Computed redesign of a minibinder against a thioredoxin-dependent peroxiredoxin

The site on this target poses a mixed chemical problem. Greasy and aromatic residues (P53, L54, F56, P58, W91, V127) lie among charged ones (R87, D88, R90, K99, R150) and small polar ones (S57, S89, T92), so a binder must bury nonpolar surface without leaving charges unanswered. The target is a thioredoxin-dependent peroxiredoxin from Chloroflexota, a member of a family of enzymes that break down peroxides. Structures and outcomes alike are computed here; none has been measured in a laboratory.

Target sequence: MTCASLISTVEEAADLSVEVGKQAPDFTLRDENNEKITLSELKGEPVVLMFYPLDFSPLCTTEHCSMRDSAHEQFAAAGARVYGISRDSRWTHHAFKEKENLPYSLLADMSGDVARAYGTWSEEAGVAERLTVVIGPDGVVRHLQRTENRGQERDHSESVAALQSASR

The starting minibinder has 74 residues. A short N-terminal loop and two helices form its interface, and it serves as the first reference.

Starting binder sequence: WNFFSKSEIVNALFEKVKNFFKALKKLKKEGDKEELKDLIEDWKFLRKMAEFYGANEEVEEMIKKFDKYIKKII

Here is the predicted structure of the unmutated complex.
């Protein structure tokens, strides 16, 4: 086993599970209506994944409301489907989507396995962190938007601009 | 630092508890164990959150009532 082989293995396992220019990790999750959503079956349309810590928390609510009020319309105009992803159950997602009148589906990653595959799971807190992934119609990651910490609100306009460029 | 106040977490926990009761009402006649697994896991996480933010005393009565109700269904 060479040093290059060891380095490649570490990168694959730890820090490069999601990367601009590579196929987004596939998954199947249930939305708030218990319908299966499989990422690879959405090829043909751009997809925006918004990972976040927790339904009903104040900062997550603020981010969802700004998505609802502004960014979602721009993603939709570009033909993209938007999904929020957190560890909350579909029952909690259903209530949160109804209370905040969200126009997009929320996916239940209760095990955290999808967030781990995307490099956005906090083992300490047991929740996903704030990551937005813009995926082209070919399933390739076009943009990754991260915040520096869990308390920082993400600005959706960054990912809107990235999608508009990637739609071409 | 926790980026939530204790009162914000208590309010979020109240919303989650109300949703658990609504879900249980829909499911009680069906008895589907797979549908209940997700509800039970979400409940376990809610209890961990209460502990993490030091809100156990504020929500203890709700937790006791719901634990007893869940045990009857399982």
């Amino acid at each position: 086993m060479t040093c290059a082989s060891l380095i490649s293995t570490v990168e694959e396992a730890a820090d490069l599970s999601v990367e601009v220019g590579k196929q987004a990790p596939d998954f199947t999750l249930r939305d708030e209506n218990n319908e299966k959503i499989t990422l690879s079956e959405l090829k043909g349309e751009p997809v925006v994944l918004m990972f976040y810590p927790l339904d009903f928390s104040p900062l997550c609510t603020t981010e969802h409301c700004s998505m609802r009020d502004s960014a979602h319309e721009q993603f939709a105009a570009a033909g993209a489907r938007v999904y929020g992803i957190s560890r909350d159950s579909r029952w909690t997602h259903h209530a949160f989507k109804e209370k905040e009148n969200l126009p997009y589906s929320l996916l239940a990653d209760m095990s955290g396995d999808v967030a781990r595959a995307y490099g956005t799971w906090s083992e300490e807190a047991g929740v996903a962190e704030r990551l937005t992934v813009v995926i082209g119609p070919d399933g390739v990651v076009r943009h990754l938007q991260r915040t520096e910490n869990r308390g920082q609100e993400r600005d959706h306009s960054e990912s809107v601009a990235a999608l508009q460029s990637a739609s071409r | 630092w926790n980026f939530f106040s204790k009162s914000e977490i208590v309010n979020a926990l109240f919303e989650k508890v109300k949703n658990f009761f609504k879900a249980l009402k829909k499911l009680k006649k069906e008895g589907d164990k797979e549908e209940l697994k997700d509800l039970i896991e979400d409940w376990k996480f809610l209890r961990k959150m209460a502990e993490f933010y030091g809100a156990n005393e504020e929500v203890e009565e709700m937790i006791k009532k719901f634990d007893k109700y869940i045990k009857k269904i399982i």

1. The first candidate carries F3→M + D38→V + E41→W, and it is a poorer predicted binder than the reference. In the reference, the binder's loop residue F3 lies against the target's R150, while D38 and E41 on helix 2 meet M110, E41 only lightly and with a similar touch on R87. The candidate's placement is not reliable enough to read new contacts, so the cause cannot be assigned. The reference stays.

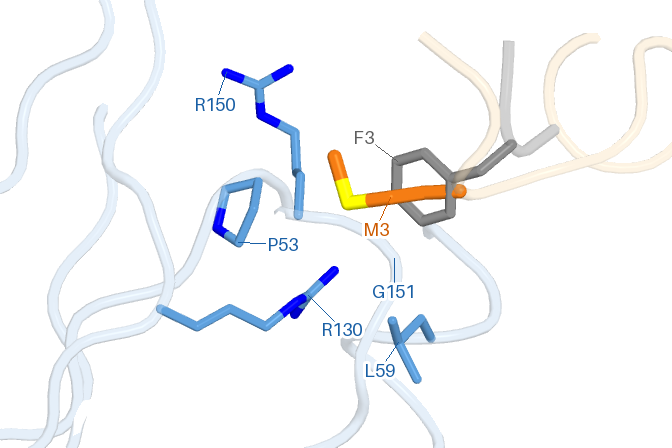
F3→M near target residues P53, L59, R130, R150 and G151, with the old side chain gray, the new one orange and the target blue. Each close-up shows one of several predicted models, with close polar atoms joined by dashes; only those that persist from model to model count as bonds in the text.

2. The next candidate combines E8→D + E35→A + E41→R + D42→P. It is predicted to bind much more weakly. The binder's E8, on helix 1, touches the target's P58. On helix 2, E35 forms a salt bridge with R90, a hydrogen bond to N34 and contact with W91, and D42 hydrogen-bonds to S89 and T92. Neither alanine nor proline has a side chain that can replace these polar links, which probably accounts for part of the loss. No trustworthy new contacts are available, and the reference is unchanged.

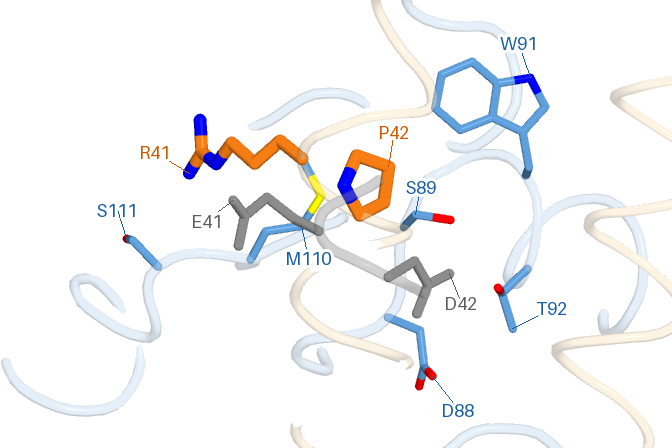
D42→P and E41→R near target residues D88, S89, W91, T92, M110 and S111.

3. Here the mutations are L27→F + E35→K + L39→A, and the result is a poorer predicted binder. All three binder positions meet the target's W91 in the reference: L27 from helix 1, E35 and L39 from helix 2. The model does not settle the candidate's pose. A likely contributor is charge, since lysine at 35 would set a positive group near the target's R90, where glutamate had paired with it. The reference is kept.

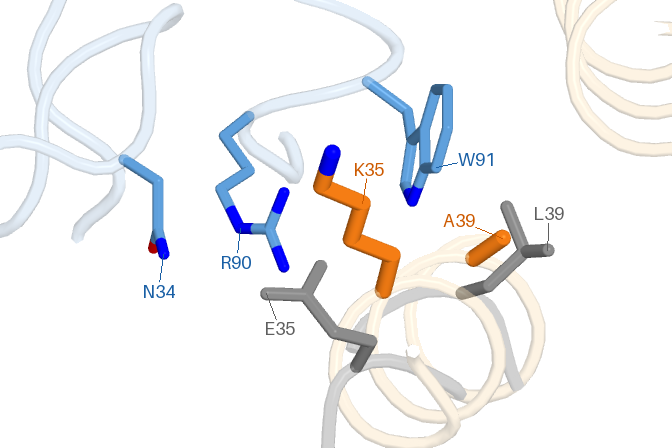
E35→K and L39→A near target residues N34, R90 and W91.

4. With A12→I + L27→F + L39→I + E41→Q, the candidate comes out level with the reference, which therefore stays. On helix 1, I12 touches the target's S57 where A12 met F56, and F27 loses L27's contact with W91. On helix 2, I39 keeps its hold on W91, and Q41 makes firmer contact with M110. The binder's K16 drops L54. These gains and losses may simply cancel.

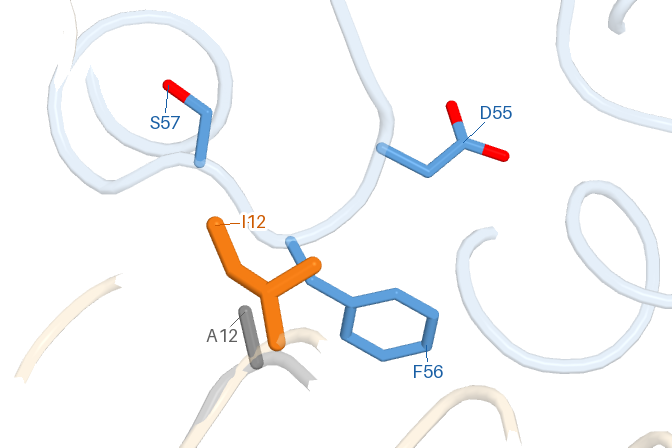
A12→I near target residues D55, F56 and S57.

5. A12→G + E15→A + E41→D + F45→H gives a poorer predicted binder. In the reference, the helix 1 residues A12 and E15 both touch the target's F56, and E15 also pairs with K99. F45, on helix 2, sits against L54, R87 and V127. New contacts cannot be read with confidence. The smaller side chains at 12 and 15 plausibly surrender contact with F56, though the share of each mutation is unknown. The reference remains.

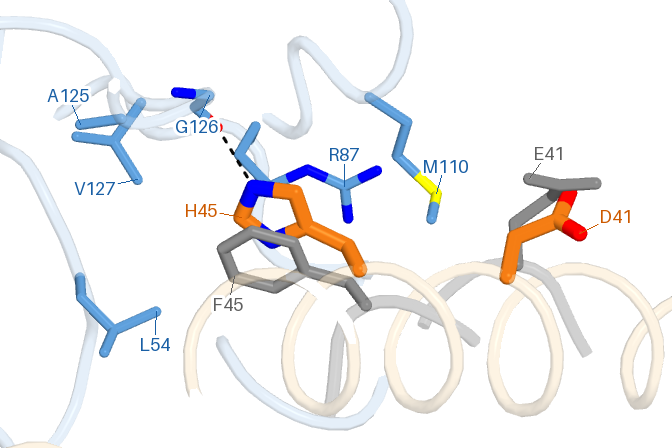
F45→H and E41→D near target residues L54, R87, M110, A125, G126 and V127.

6. Two helix 2 mutations, D42→W + F45→M, make a far poorer predicted binder. The binder's D42 hydrogen-bonds to the target's S89 and T92, despite lying near the like-charged D88, and F45 covers L54, R87 and V127. The candidate's own contacts are uncertain. Replacing a small acid with a bulky, mostly nonpolar tryptophan probably forfeits those polar links. Nothing is carried forward.

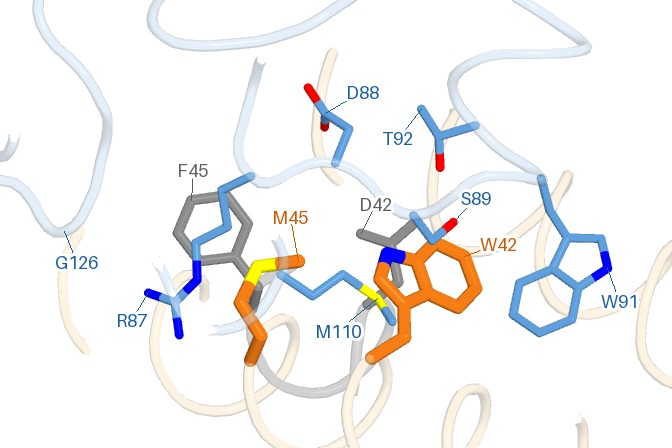
D42→W and F45→M near target residues R87, D88, S89, W91, T92, M110 and G126.

7. A12→I + E15→N + D32→N + L39→V yields a better predicted binder, so all four mutations pass into the new reference. On helix 1, I12 now touches the target's F56 and S57, while N15 keeps F56 but gives up the salt bridge with K99. V39 on helix 2 still meets W91, and residue 32, in a loop, has no steady contact before or after. K16 trades L54 for F56, and E35 loses its hydrogen bond to N34. Added nonpolar contact around F56 may help, but A12→I also appeared in the level fourth candidate, so it cannot take sole credit.

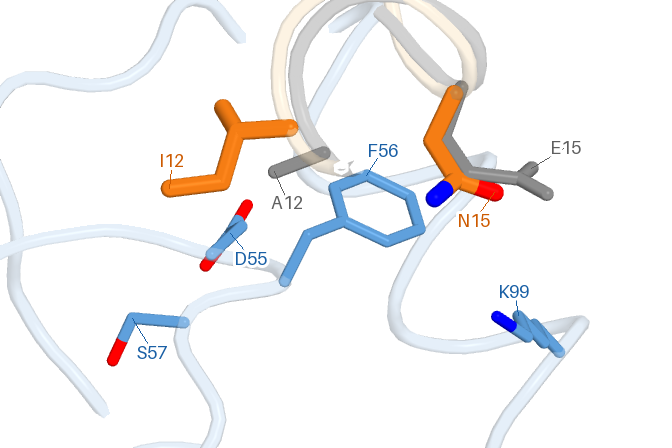
A12→I and E15→N near target residues D55, F56, S57 and K99.

8. F20→H + D38→E is predicted to bind more weakly. The binder's F20, on helix 1, touches the target's S89 and T92 only lightly, and H20 keeps just a light touch on T92. On helix 2, E38 spreads weak contact over R90, W91 and M110 where D38 sat firmly on M110. K16 also loses F56, and F45 loses G126. This general thinning of contact fits the outcome, and the reference stands.

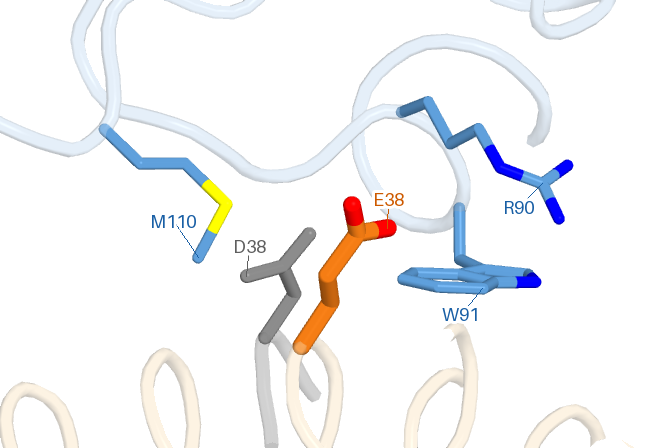
D38→E near target residues R90, W91 and M110.

9. A23→F + D38→E is also a poorer predicted binder, although several contacts grow. On helix 1, F23 reaches the target's A95 as well as W91. On helix 2, E38 leaves M110 and forms a salt bridge with R90. The binder's I12 meanwhile shifts from F56 to L54. The contacts do not clearly explain the deficit; the larger phenylalanine may disturb its surroundings. The reference does not change.

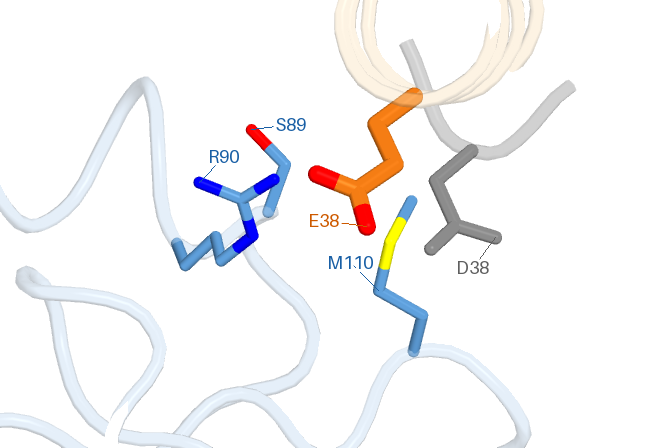
D38→E near target residues S89, R90 and M110.

10. The mutations I12→F + N15→D + D42→N + F45→Y produce a far poorer predicted binder. In the reference, I12 and N15 on helix 1 meet the target's F56, D42 bonds to S89 and T92, and F45 on helix 2 covers L54, R87, G126 and V127. The new arrangement is unresolved. Tyrosine would bring a polar hydroxyl to a largely nonpolar patch, one possible cost among four changes. The reference is retained.

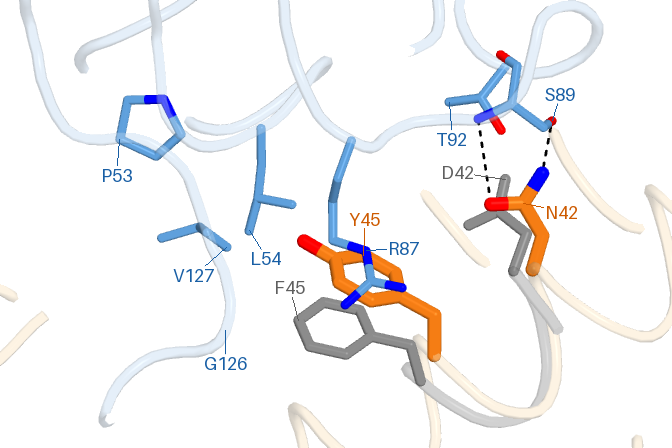
F45→Y and D42→N near target residues P53, L54, R87, S89, T92, G126 and V127.

11. F4→L + E8→Q + F20→E + D42→Q makes a poorer predicted binder. In the loop, L4 touches the target's P58 instead of L54 and S57; on helix 1, Q8 keeps P58 and E20 gains hydrogen bonds to S89 and T92. On helix 2, Q42 turns to R87, abandoning D42's bonds to S89 and T92. W1 and F3 pick up contacts with L54, V127 and G151, while K16 loses F56 and T92. The new contacts apparently do not repay the old ones, and the reference holds.

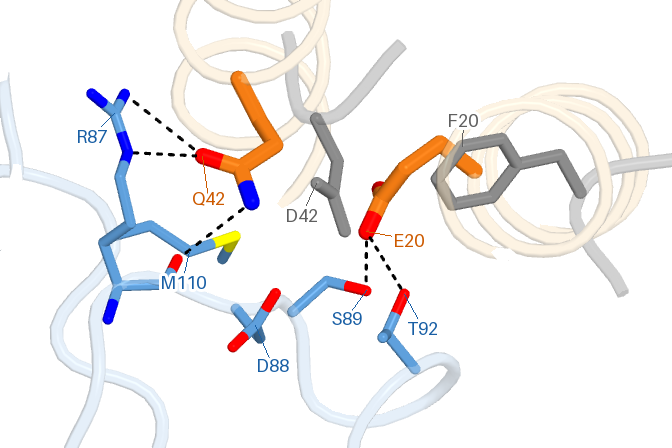
D42→Q and F20→E near target residues R87, D88, S89, T92 and M110.

12. F4→M + E35→V is predicted to bind much more weakly. The binder's loop residue F4 rests on the target's L54 and S57, and E35 on helix 2 pairs with R90 and lies against W91. The candidate's pose is not dependable. Valine has no charge to offer R90, a probable part of the loss, though F4→M may share it. The reference is unaltered.

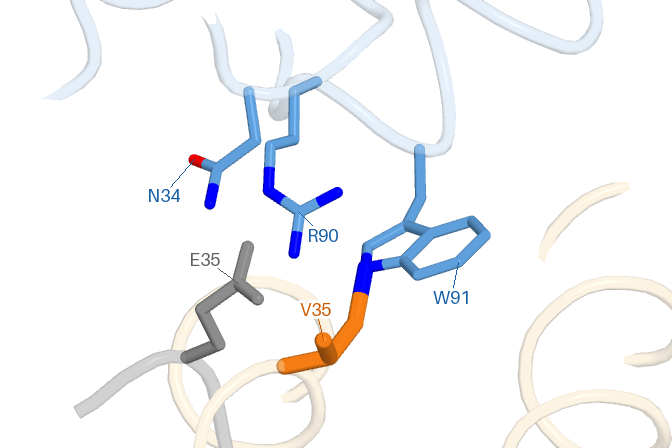
E35→V near target residues N34, R90 and W91.

13. I9→V + N19→I + D38→E gives a better predicted binder, and all three mutations join the reference. On helix 1, N19 only grazed the target's W91 and A95, whereas I19 makes full contact with F56, W91, T92 and A95. Residue 9 has no steady contact either way, and E38 on helix 2 touches M110 more lightly than D38 did. The nonpolar isoleucine is therefore the likeliest source of the gain, although no candidate tests it alone.

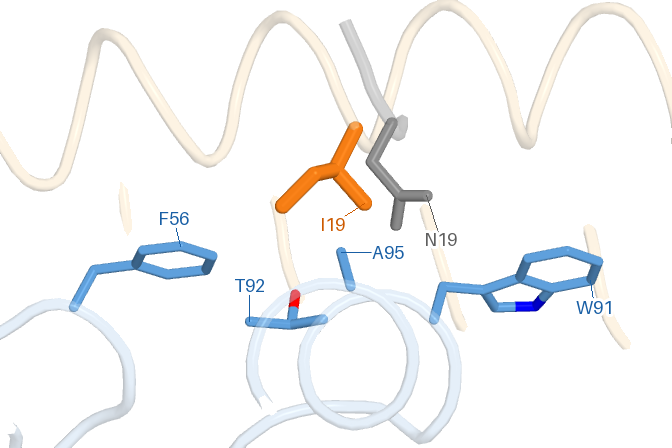
N19→I near target residues F56, W91, T92 and A95.

14. W1→F + E35→L + E38→W + D42→Q results in a far poorer predicted binder. In the reference, the loop residue W1 meets the target's E124 and A125. On helix 2, E35 bonds to R90 and W91, E38 grazes M110, and D42 bonds to S89 and T92. New contacts cannot be stated reliably. Removing three acids from helix 2, one of them paired with R90, probably hurts. The reference persists.

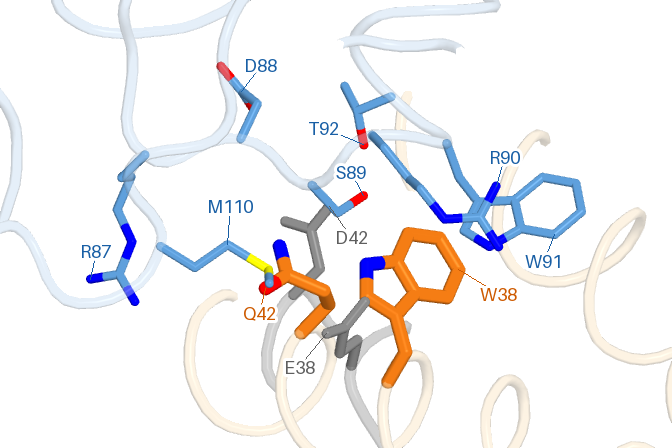
D42→Q and E38→W near target residues R87, D88, S89, R90, W91, T92 and M110.

15. L27→Y + E35→D is a poorer predicted binder. On helix 1, Y27 loses L27's contact with the target's W91. On helix 2, D35 keeps the salt bridge with R90 and the contact with W91 but not the hydrogen bond to W91, while E38 gains its own salt bridge with R90. Weaker engagement of W91 seems to outweigh that extra charge pairing. The reference stays in place.

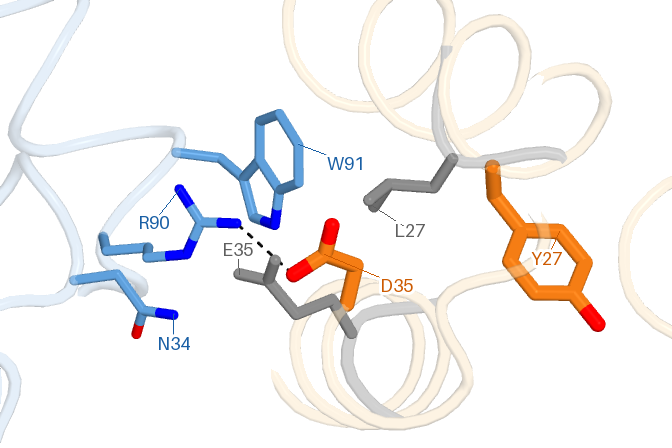
E35→D and L27→Y near target residues N34, R90 and W91.

16. W1→S + F3→L, both in the N-terminal loop, gives a better predicted binder, and both mutations are adopted. S1 only brushes the target's R150, where W1 met E124 and A125. L3 keeps P53 and R150 but gives up F3's contacts with A125 and V127. Contact shrinks while the prediction improves, so the contacts do not explain this result.

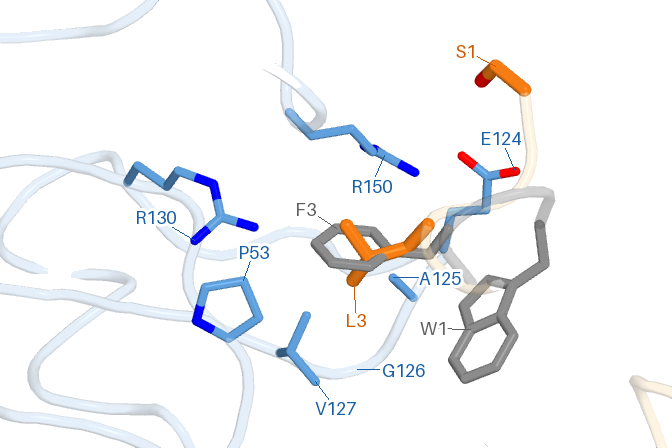
F3→L and W1→S near target residues P53, E124, A125, G126, V127, R130 and R150.

This last reference is the best design overall, a far better predicted binder than the starting one. It carries W1→S + F3→L + I9→V + A12→I + E15→N + N19→I + D32→N + D38→E + L39→V.

Final binder sequence: SNLFSKSEVVNILFNKVKIFFKALKKLKKEGNKEELKEVIEDWKFLRKMAEFYGANEEVEEMIKKFDKYIKKII

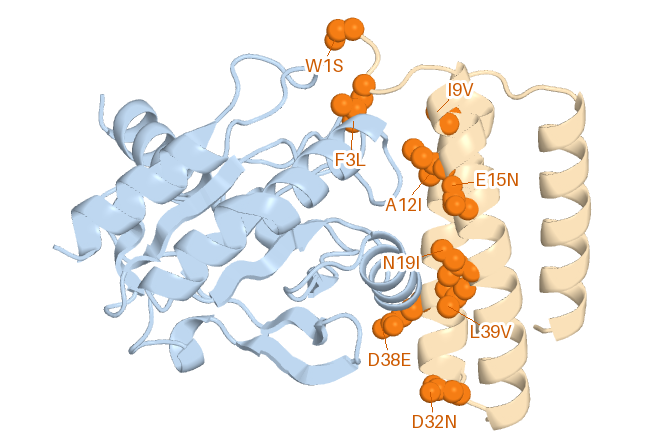
The whole final complex, with the target pale blue, the binder pale orange and the side chains that differ from the start shown as orange spheres.

What this target wants, as far as the predictions go, is a nonpolar helix 1 face framed by well-placed acids on helix 2. Binder positions 12 and 19 favor isoleucine against the target's F56 and W91; glycine and phenylalanine at 12 both appear in losing candidates. Positions 27 and 39 suit aliphatic side chains facing W91: leucine at 27, and valine at 39, with isoleucine there in a level candidate.

On helix 2, the predictions favor glutamate at 35, opposite R90. Alanine, lysine, valine, leucine and even aspartate all occur in poorer candidates. Aspartate at 42 is likewise favored for its bonds to S89 and T92, despite the nearby D88; proline, tryptophan, asparagine and glutamine all accompany losses. Phenylalanine at 45 suits the patch around L54 and V127, where histidine, methionine and tyrosine fare worse. Phenylalanine at 4 also looks worth keeping, while leucine at 3 is acceptable.

Position 38 remains open, because glutamate there appears in both better and poorer candidates. Every candidate combines mutations, so these preferences are inferences rather than isolated effects. The safest reading is to avoid removing the acids at 35 and 42, placing positive charge near R90, or putting polar groups where F45 sits.